# A nanobody against a Bacillales WYL domain

An arginine on one strand of the target, a WYL domain-containing protein from Bacillales, met the starting nanobody's CDR3 through packing, hydrogen bonding and a salt bridge. Neighboring strands and loops completed the site.

Target sequence: MLNILEGQAIKFSYTNWKGESGTRRAVYMSIYHGSTEYHPETQWLMEAHDLDKHATRIFAMRDMSNVKYIKE

Starting nanobody: QVQLQESGGGLVQPGGSLRLSCAASGFTVNRYTMNWVRQAPGEGREWVSSIAANNDFKYYADSVKGRFTIARDNVKNTLYLLMDSLKSDDTAVYYCARLIYGDGDYNDNDYSWGQGTQVTVSS

Predicted structure:
Amino acid sequence: MLNILEGQAIKFSYTNWKGESGTRRAVYMSIYHGSTEYHPETQWLMEAHDLDKHATRIFAMRDMSNVKYIKE
Amino acid sequence: QVQLQESGGGLVQPGGSLRLSCAASGFTVNRYTMNWVRQAPGEGREWVSSIAANNDFKYYADSVKGRFTIARDNVKNTLYLLMDSLKSDDTAVYYCARLIYGDGDYNDNDYSWGQGTQVTVSS
Repeated sequence: MLNILEGQAIKFSYTNWKGESGTRRAVYMSIYHGSTEYHPETQWLMEAHDLDKHATRIFAMRDMSNVKYIKE
Repeated sequence: QVQLQESGGGLVQPGGSLRLSCAASGFTVNRYTMNWVRQAPGEGREWVSSIAANNDFKYYADSVKGRFTIARDNVKNTLYLLMDSLKSDDTAVYYCARLIYGDGDYNDNDYSWGQGTQVTVSS
């Protein structure tokens, strides 16, 4: 099981709510079990600062793969 | 309904300090990642700082690191931004924000925003 420390930069493959896939780079902030408008089924969600978009985003953890630690 | 109200902005000389406050209602600030974002005249919004839910991890934009401190007061349900060593480049409207949803491209509607507080640093 991958353990991510707060402030750890990670790189991962991600498919967003529109079905668009790509590589994301983000600084891990927190996780919670909940839902959003675009992920309405209760699930594990990750809040992280997206290093390319320069904004906090919410990622559905089940749609993440290939998670690797990186330097920002 | 999530509501946020910023205050504490003003006119300050370079090198000065300000403390911004963001009163929150409709949620408990310590259970969510909270953000400060600023917008200078004629520019897009620029992320400034975040404080993580549950563990108080704090993350800062390079442009403010070492000068700004994000904090929250769970009794008052209030987010703070303590700004020291202010520069003219810090002039902007400052917003507190909570991300509601969004894993794609930035959209203003992905966040609950306050109305903003003006910070002006004049030489």

All structures and binding outcomes here were computer predictions, not measurements. Numbering is sequential along each chain rather than by an antibody scheme. Mutations were always in the binder, and each variant was built on the current lead, initially the starting design.

## A52G

In CDR2, A52 rested against target M29. Glycine scored about level with the starting design and was not kept. It only grazed M29, suggesting that the methyl group contributed little.

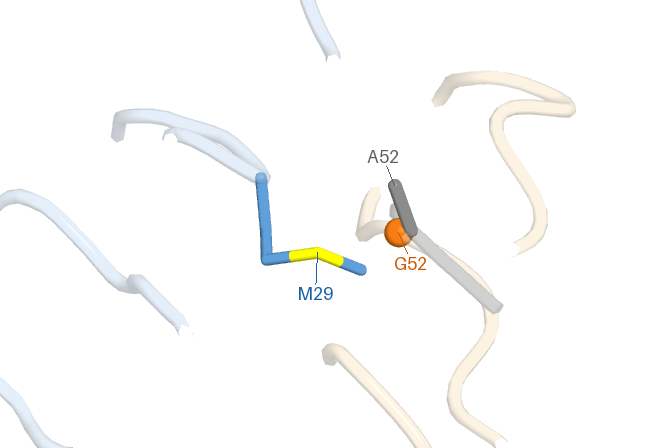
A52G beside target M29, with the old side chain gray, the new residue orange and the target blue. Throughout, dashed lines are the polar contacts of just the one model drawn; the text follows the consensus of the predictions, so the two can differ.

## L99R

CDR3 residue L99 lay across target T56, R57 and I58. The calculation strongly disfavored arginine. No reliable pose emerged, perhaps because a long cationic side chain fitted badly beside target R57.

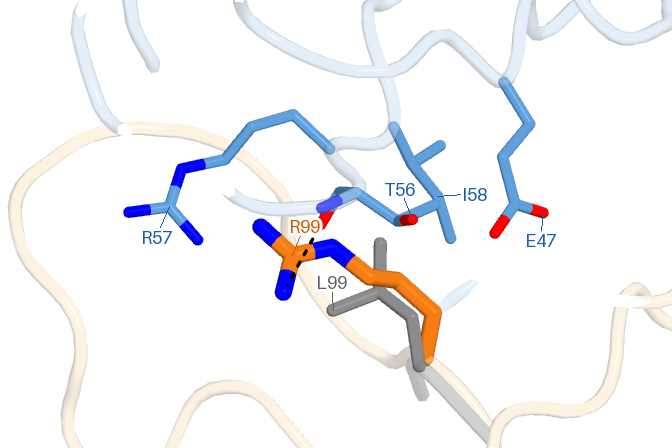
L99R with target E47, T56, R57 and I58.

## D56G

D56 in CDR2 had no persistent target contact. Its replacement was predicted to be harmless, but the current lead stayed. Glycine found no partner either, consistent with a position outside the interface.

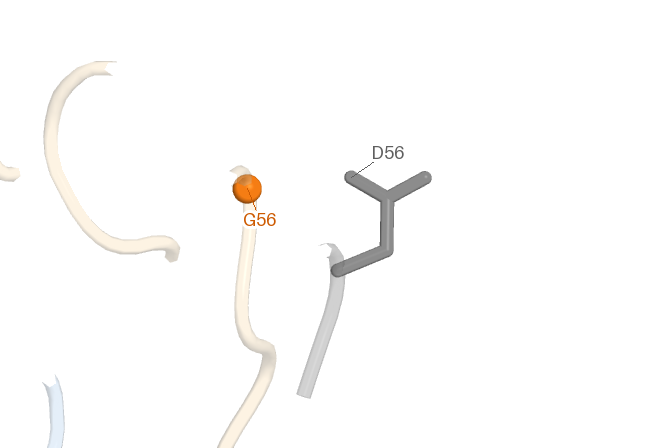
D56G, with no target residue near enough to draw.

## N55Q/Y101L/D110P

N55 hydrogen-bonded to target E6, Y101 lay along the target's T36–Y38 loop, and D110 formed a salt bridge with target R57. This variant was a far poorer predicted binder. The model could not place it confidently, and lost polar contacts or proline's backbone constraint could have been responsible.

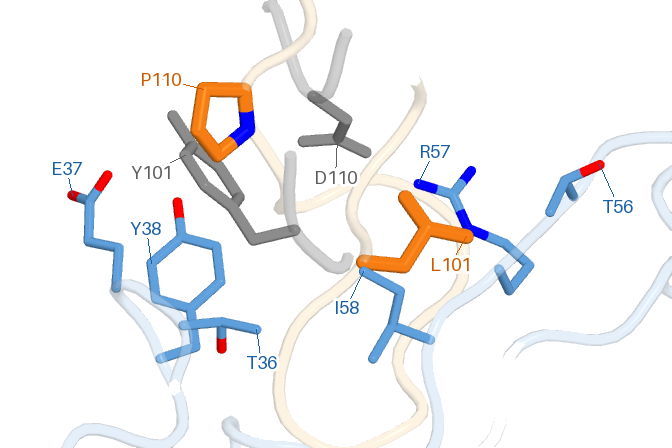
Y101L and D110P laid onto the earlier pose, near target T36–Y38 and T56–I58.

## A53G

A53 in CDR2 only brushed target S30. Glycine was favored by the calculation, and the variant became the current lead. G53 itself made little contact, but binder Y32 now packed against target Y32, and binder T33 against target E47. Removing the methyl may have let CDR1 settle closer.

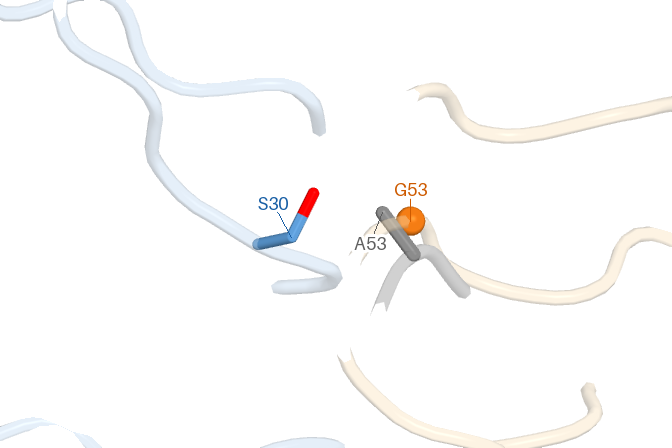
A53G beside target S30.

## Y32H/I51Q/Y111H

Binder Y32 leaned on target Y32, I51 grazed target M29, and Y111 hydrogen-bonded to the backbone of target T56. The variant scored below the current lead. The new residues made little or no contact, and the pose shifted. Fresh packing on target L51, H54 and A55 apparently did not offset the losses, which included binder T33's hold on target E47.

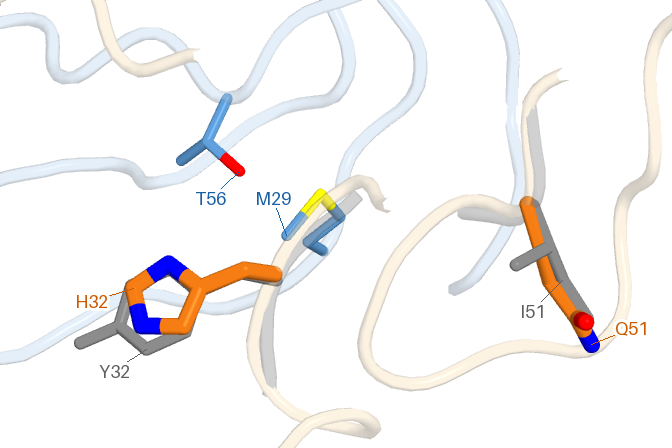
Y32H and I51Q near target M29 and T56, with the old binder laid onto the new pose.

## L99F/Y101W/N107V

L99 covered target T56–I58, Y101 hydrogen-bonded to target E37, and N107 skimmed target R57. Together the mutations made binding much less likely, by the model. No dependable pose remained. Larger rings may have crowded CDR3, though no single mutation could be blamed.

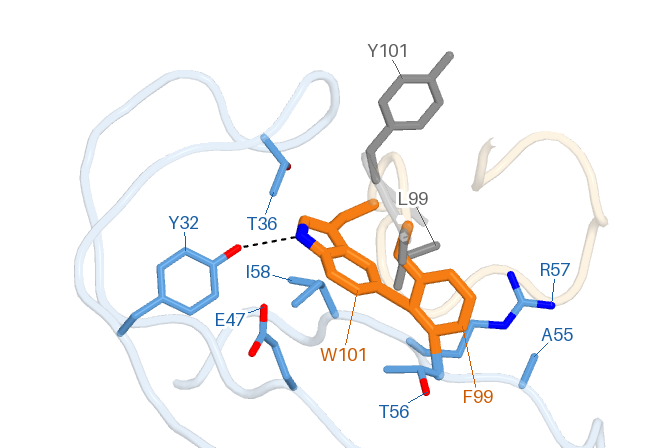
Y101W and L99F with target Y32, T36, E47 and A55–I58.

## I100S/G102E/Y106W

I100 and Y106 touched the target only lightly, whereas G102's backbone hydrogen-bonded to target R57 and the backbone of I58. The combination was predicted to be very harmful. Its placement was uncertain, possibly because a side chain at 102 disturbed the close backbone pairing.

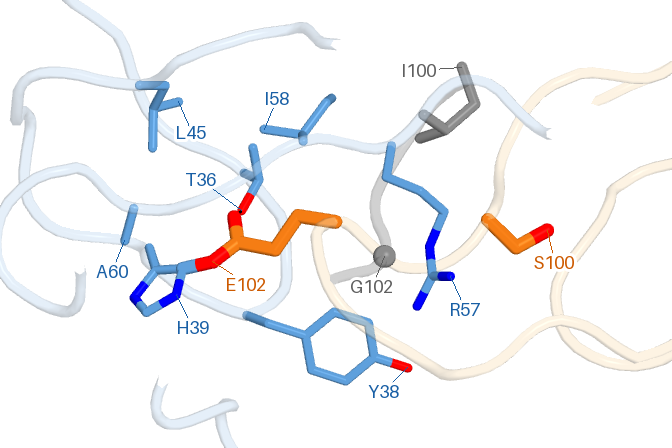
G102E and I100S among target T36, Y38, H39, R57 and I58.

## S50Y/Y101R/D103Y

S50 grazed target M29 and T56, Y101 lined target T36–Y38, and D103 hydrogen-bonded to target Y14, W17 and R24. The variant scored far below the current lead. It had no convincing pose, and the effects of added bulk and altered charge could not be separated.

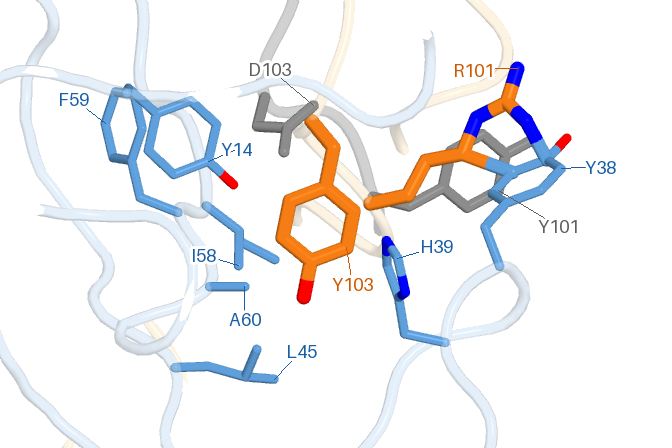
D103Y and Y101R with target Y14, Y38, H39, I58 and F59.

## L99V

L99 sat against the target's T56–I58 strand. Valine made a much better predicted binder and joined A53G in the current lead. V99 still touched T56 and I58, while binder Y111 gained packing on target T56 and a hydrogen bond to R57. The shorter side chain probably allowed a snugger fit, outweighing the loss of binder N55's hydrogen bond to target E6 and binder D105's salt bridge to target K53.

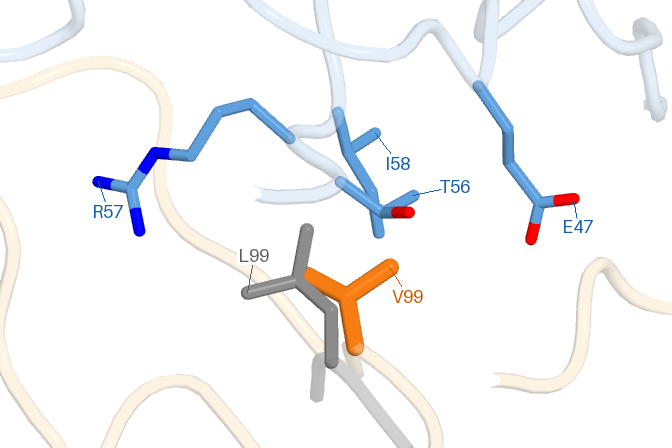
L99V with target E47, T56, R57 and I58.

## F57L/Y59Q/Y111W

F57 covered target E6, G7 and M29; Y59 met target V27, M29, H49 and E72; and Y111 held target T56 and R57. The calculation heavily disfavored this set. The binder had no settled placement, plausibly because aromatic contacts were altered across the site.

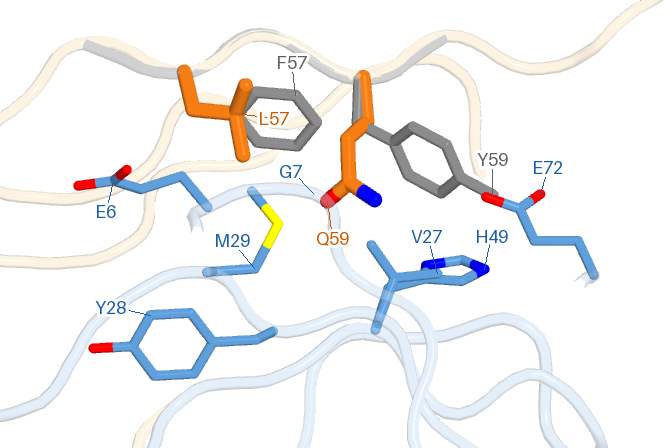
Y59Q and F57L laid onto the earlier pose, near target E6, V27, M29, H49 and E72.

## V99Y

V99 nestled against target T56 and I58. With tyrosine, the nanobody was far less likely to bind, by the model. No trustworthy pose was found. Alongside the arginine, leucine and valine results, this suggested limited room at 99.

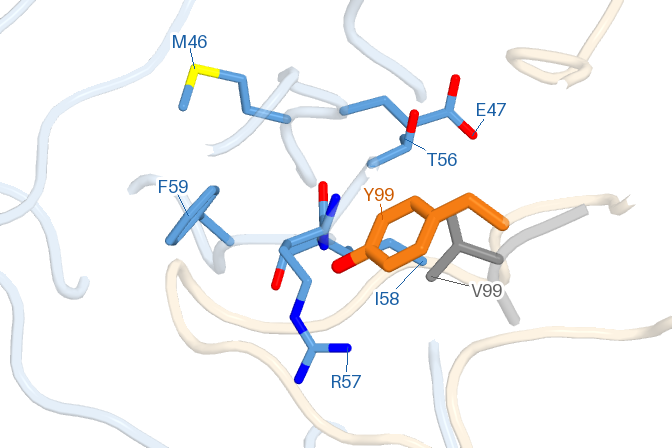
V99Y laid onto the earlier pose, near target E47 and T56–F59.

## D103V

D103 packed against target Y14 and N16 and hydrogen-bonded to Y14, H39, R24 and the W17 backbone. Valine scored far below it. V103 touched target Y14 and paired with the backbone of I58, but the old polar network was gone, and binder G102 and Y111 lost their hydrogen bonds to target R57. Hydrophobic packing seemed a poor substitute for the carboxylate.

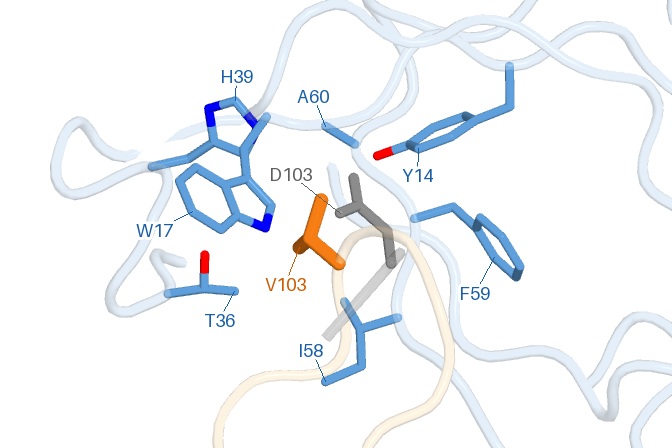
D103V with target Y14, W17, H39, I58 and F59.

## F57V

The F57 ring in CDR2 spanned target E6, G7 and M29. Valine was predicted to be severely harmful. The complex could not be modelled with confidence, perhaps because a short, branched side chain could not cover the surface around a glycine as a flat ring did.

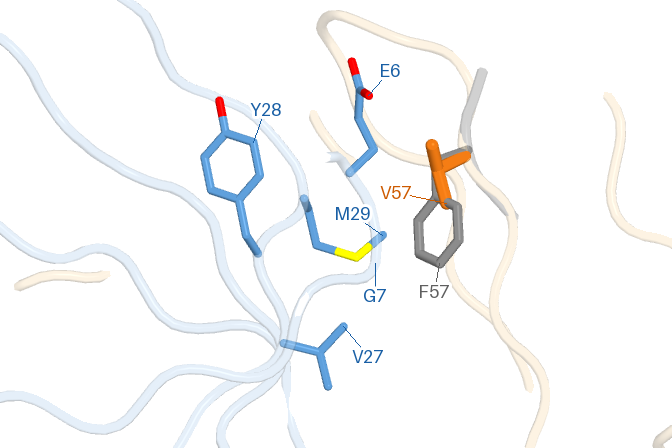
F57V laid onto the earlier pose, near target E6, G7 and V27–M29.

## Y106K

Y106 in CDR3 rested on target A55. Lysine gave a much poorer predicted binder. It lacked a reliable pose, which that modest contact hardly explained. Repulsion from target K53 and R57 was one possibility.

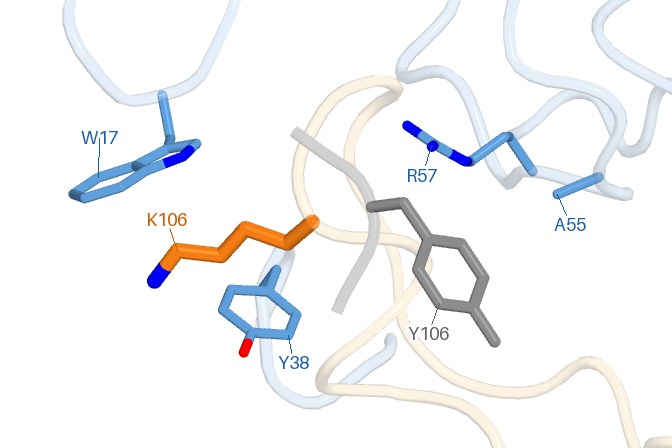
Y106K with target W17, Y38, A55 and R57.

## D103Y

D103's side chain hydrogen-bonded to target Y14, H39 and the W17 backbone. Tyrosine, now tested alone, was strongly disfavored by the calculation. No clear binding mode remained, probably because a bulky neutral ring could not reproduce the aspartate's bonds.

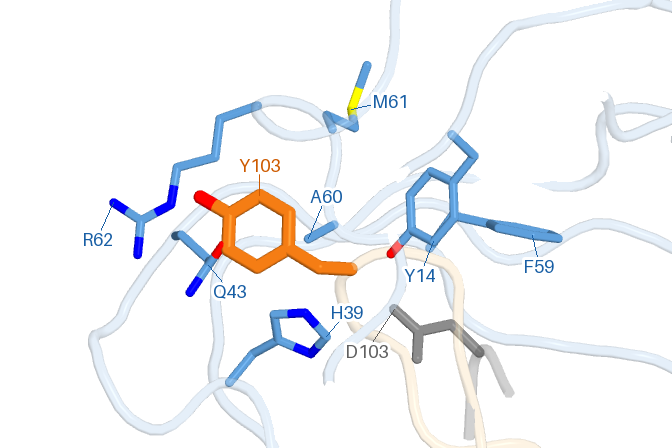
D103Y laid onto the earlier pose, near target Y14, H39 and F59.

## A52G/Y59H/Y101H

A52 touched target M29, Y59 lay over target V27, M29, H49 and E72, and Y101 followed target T36–Y38. The variant scored above the current lead and replaced it.

H59 kept most of the packing and the hydrogen bond to target E72, while H101 kept the loop contacts and the hydrogen bond to target E37. G52 only skimmed target M29 and S30, and binder G102 lost its bond to target R57. The smaller polar rings may have fitted more easily, but the contacts did not explain the gain, and no mutation could be credited alone. A52G by itself had been neutral in the starting design.

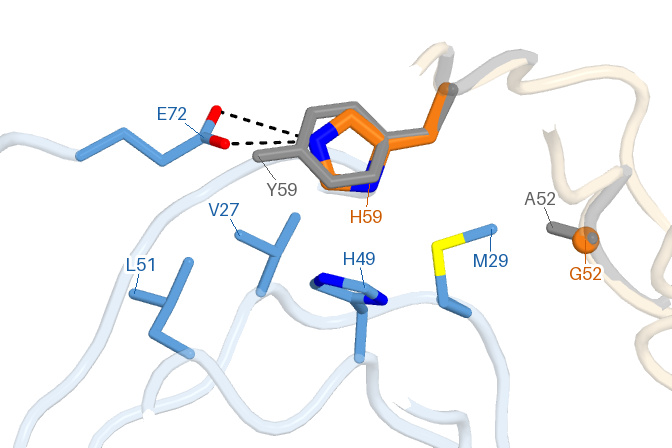
Y59H and A52G with target V27, M29, H49, L51 and E72.

## D103S

D103 sat among target Y14, N16 and F59, hydrogen-bonding to Y14, W17 and R24. Serine made binding much less likely, by the model. S103 was left bonding through its backbone to target R57, and binder D110 lost its salt bridge to that arginine. A small hydroxyl apparently lacked the necessary reach or charge.

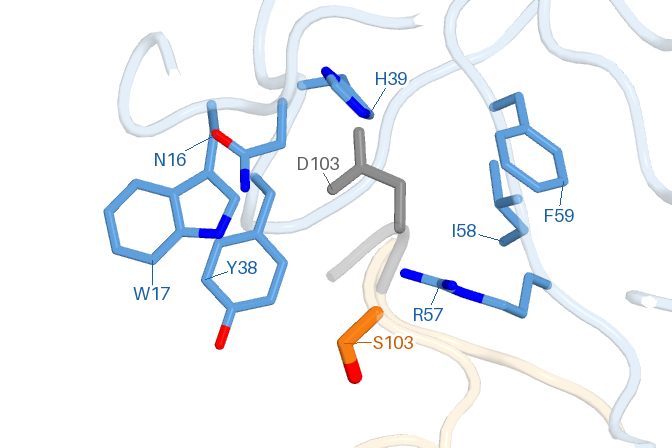
D103S with target N16, W17, H39, R57 and F59.

## Y111M

Y111 packed against target T56 and hydrogen-bonded to its backbone and to target R57. Methionine scored far below the current lead. The pose became uncertain, likely because a flexible thioether replaced neither the ring nor its hydroxyl.

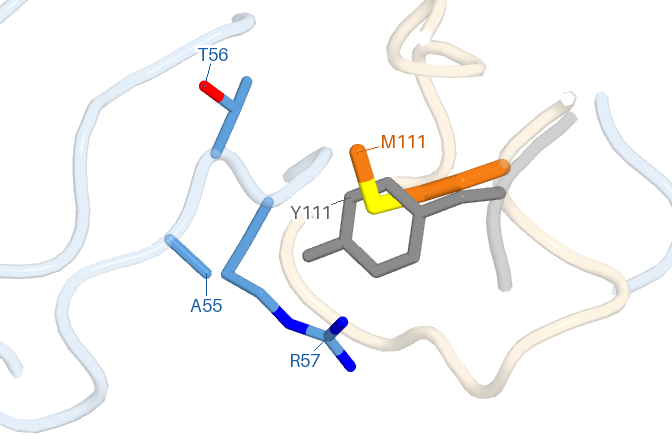
Y111M laid onto the earlier pose, beside target A55, T56 and R57.

## Final design: A52G/A53G/Y59H/L99V/Y101H

The best design was a far better predicted binder than the start, with a confidently modelled interface.

Final sequence: QVQLQESGGGLVQPGGSLRLSCAASGFTVNRYTMNWVRQAPGEGREWVSSIGGNNDFKHYADSVKGRFTIARDNVKNTLYLLMDSLKSDDTAVYYCARVIHGDGDYNDNDYSWGQGTQVTVSS

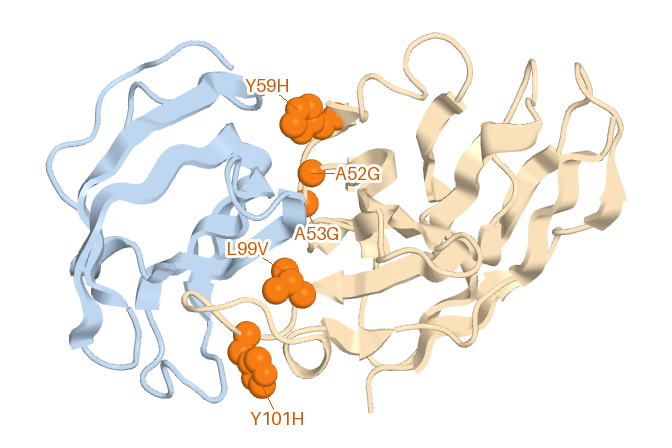
The final complex, with the target pale blue, the binder pale orange and side chains that differ from the start as orange spheres.

## What the predictions favored

Along the target's T56–I58 strand, the predictions favored a small hydrophobic residue at binder position 99 and tyrosine at 111. Binder G102's backbone pairing and D110's salt bridge also served this strand, though both were mutated only in combinations. The polar patch around target Y14 and W17 called for aspartate at binder 103.

Around target M29, the preferred binder had phenylalanine at 57 and glycine at 53, with its T33 bonded to target E47. Hydrogen-bonding rings suited binder 59 and 101, opposite target E72 and E37, and the best combination used histidine at both.

The predictions argued against long or bulky residues at binder 99, loss of the carboxylate at 103, and non-aromatic replacements at 57, 106 and 111.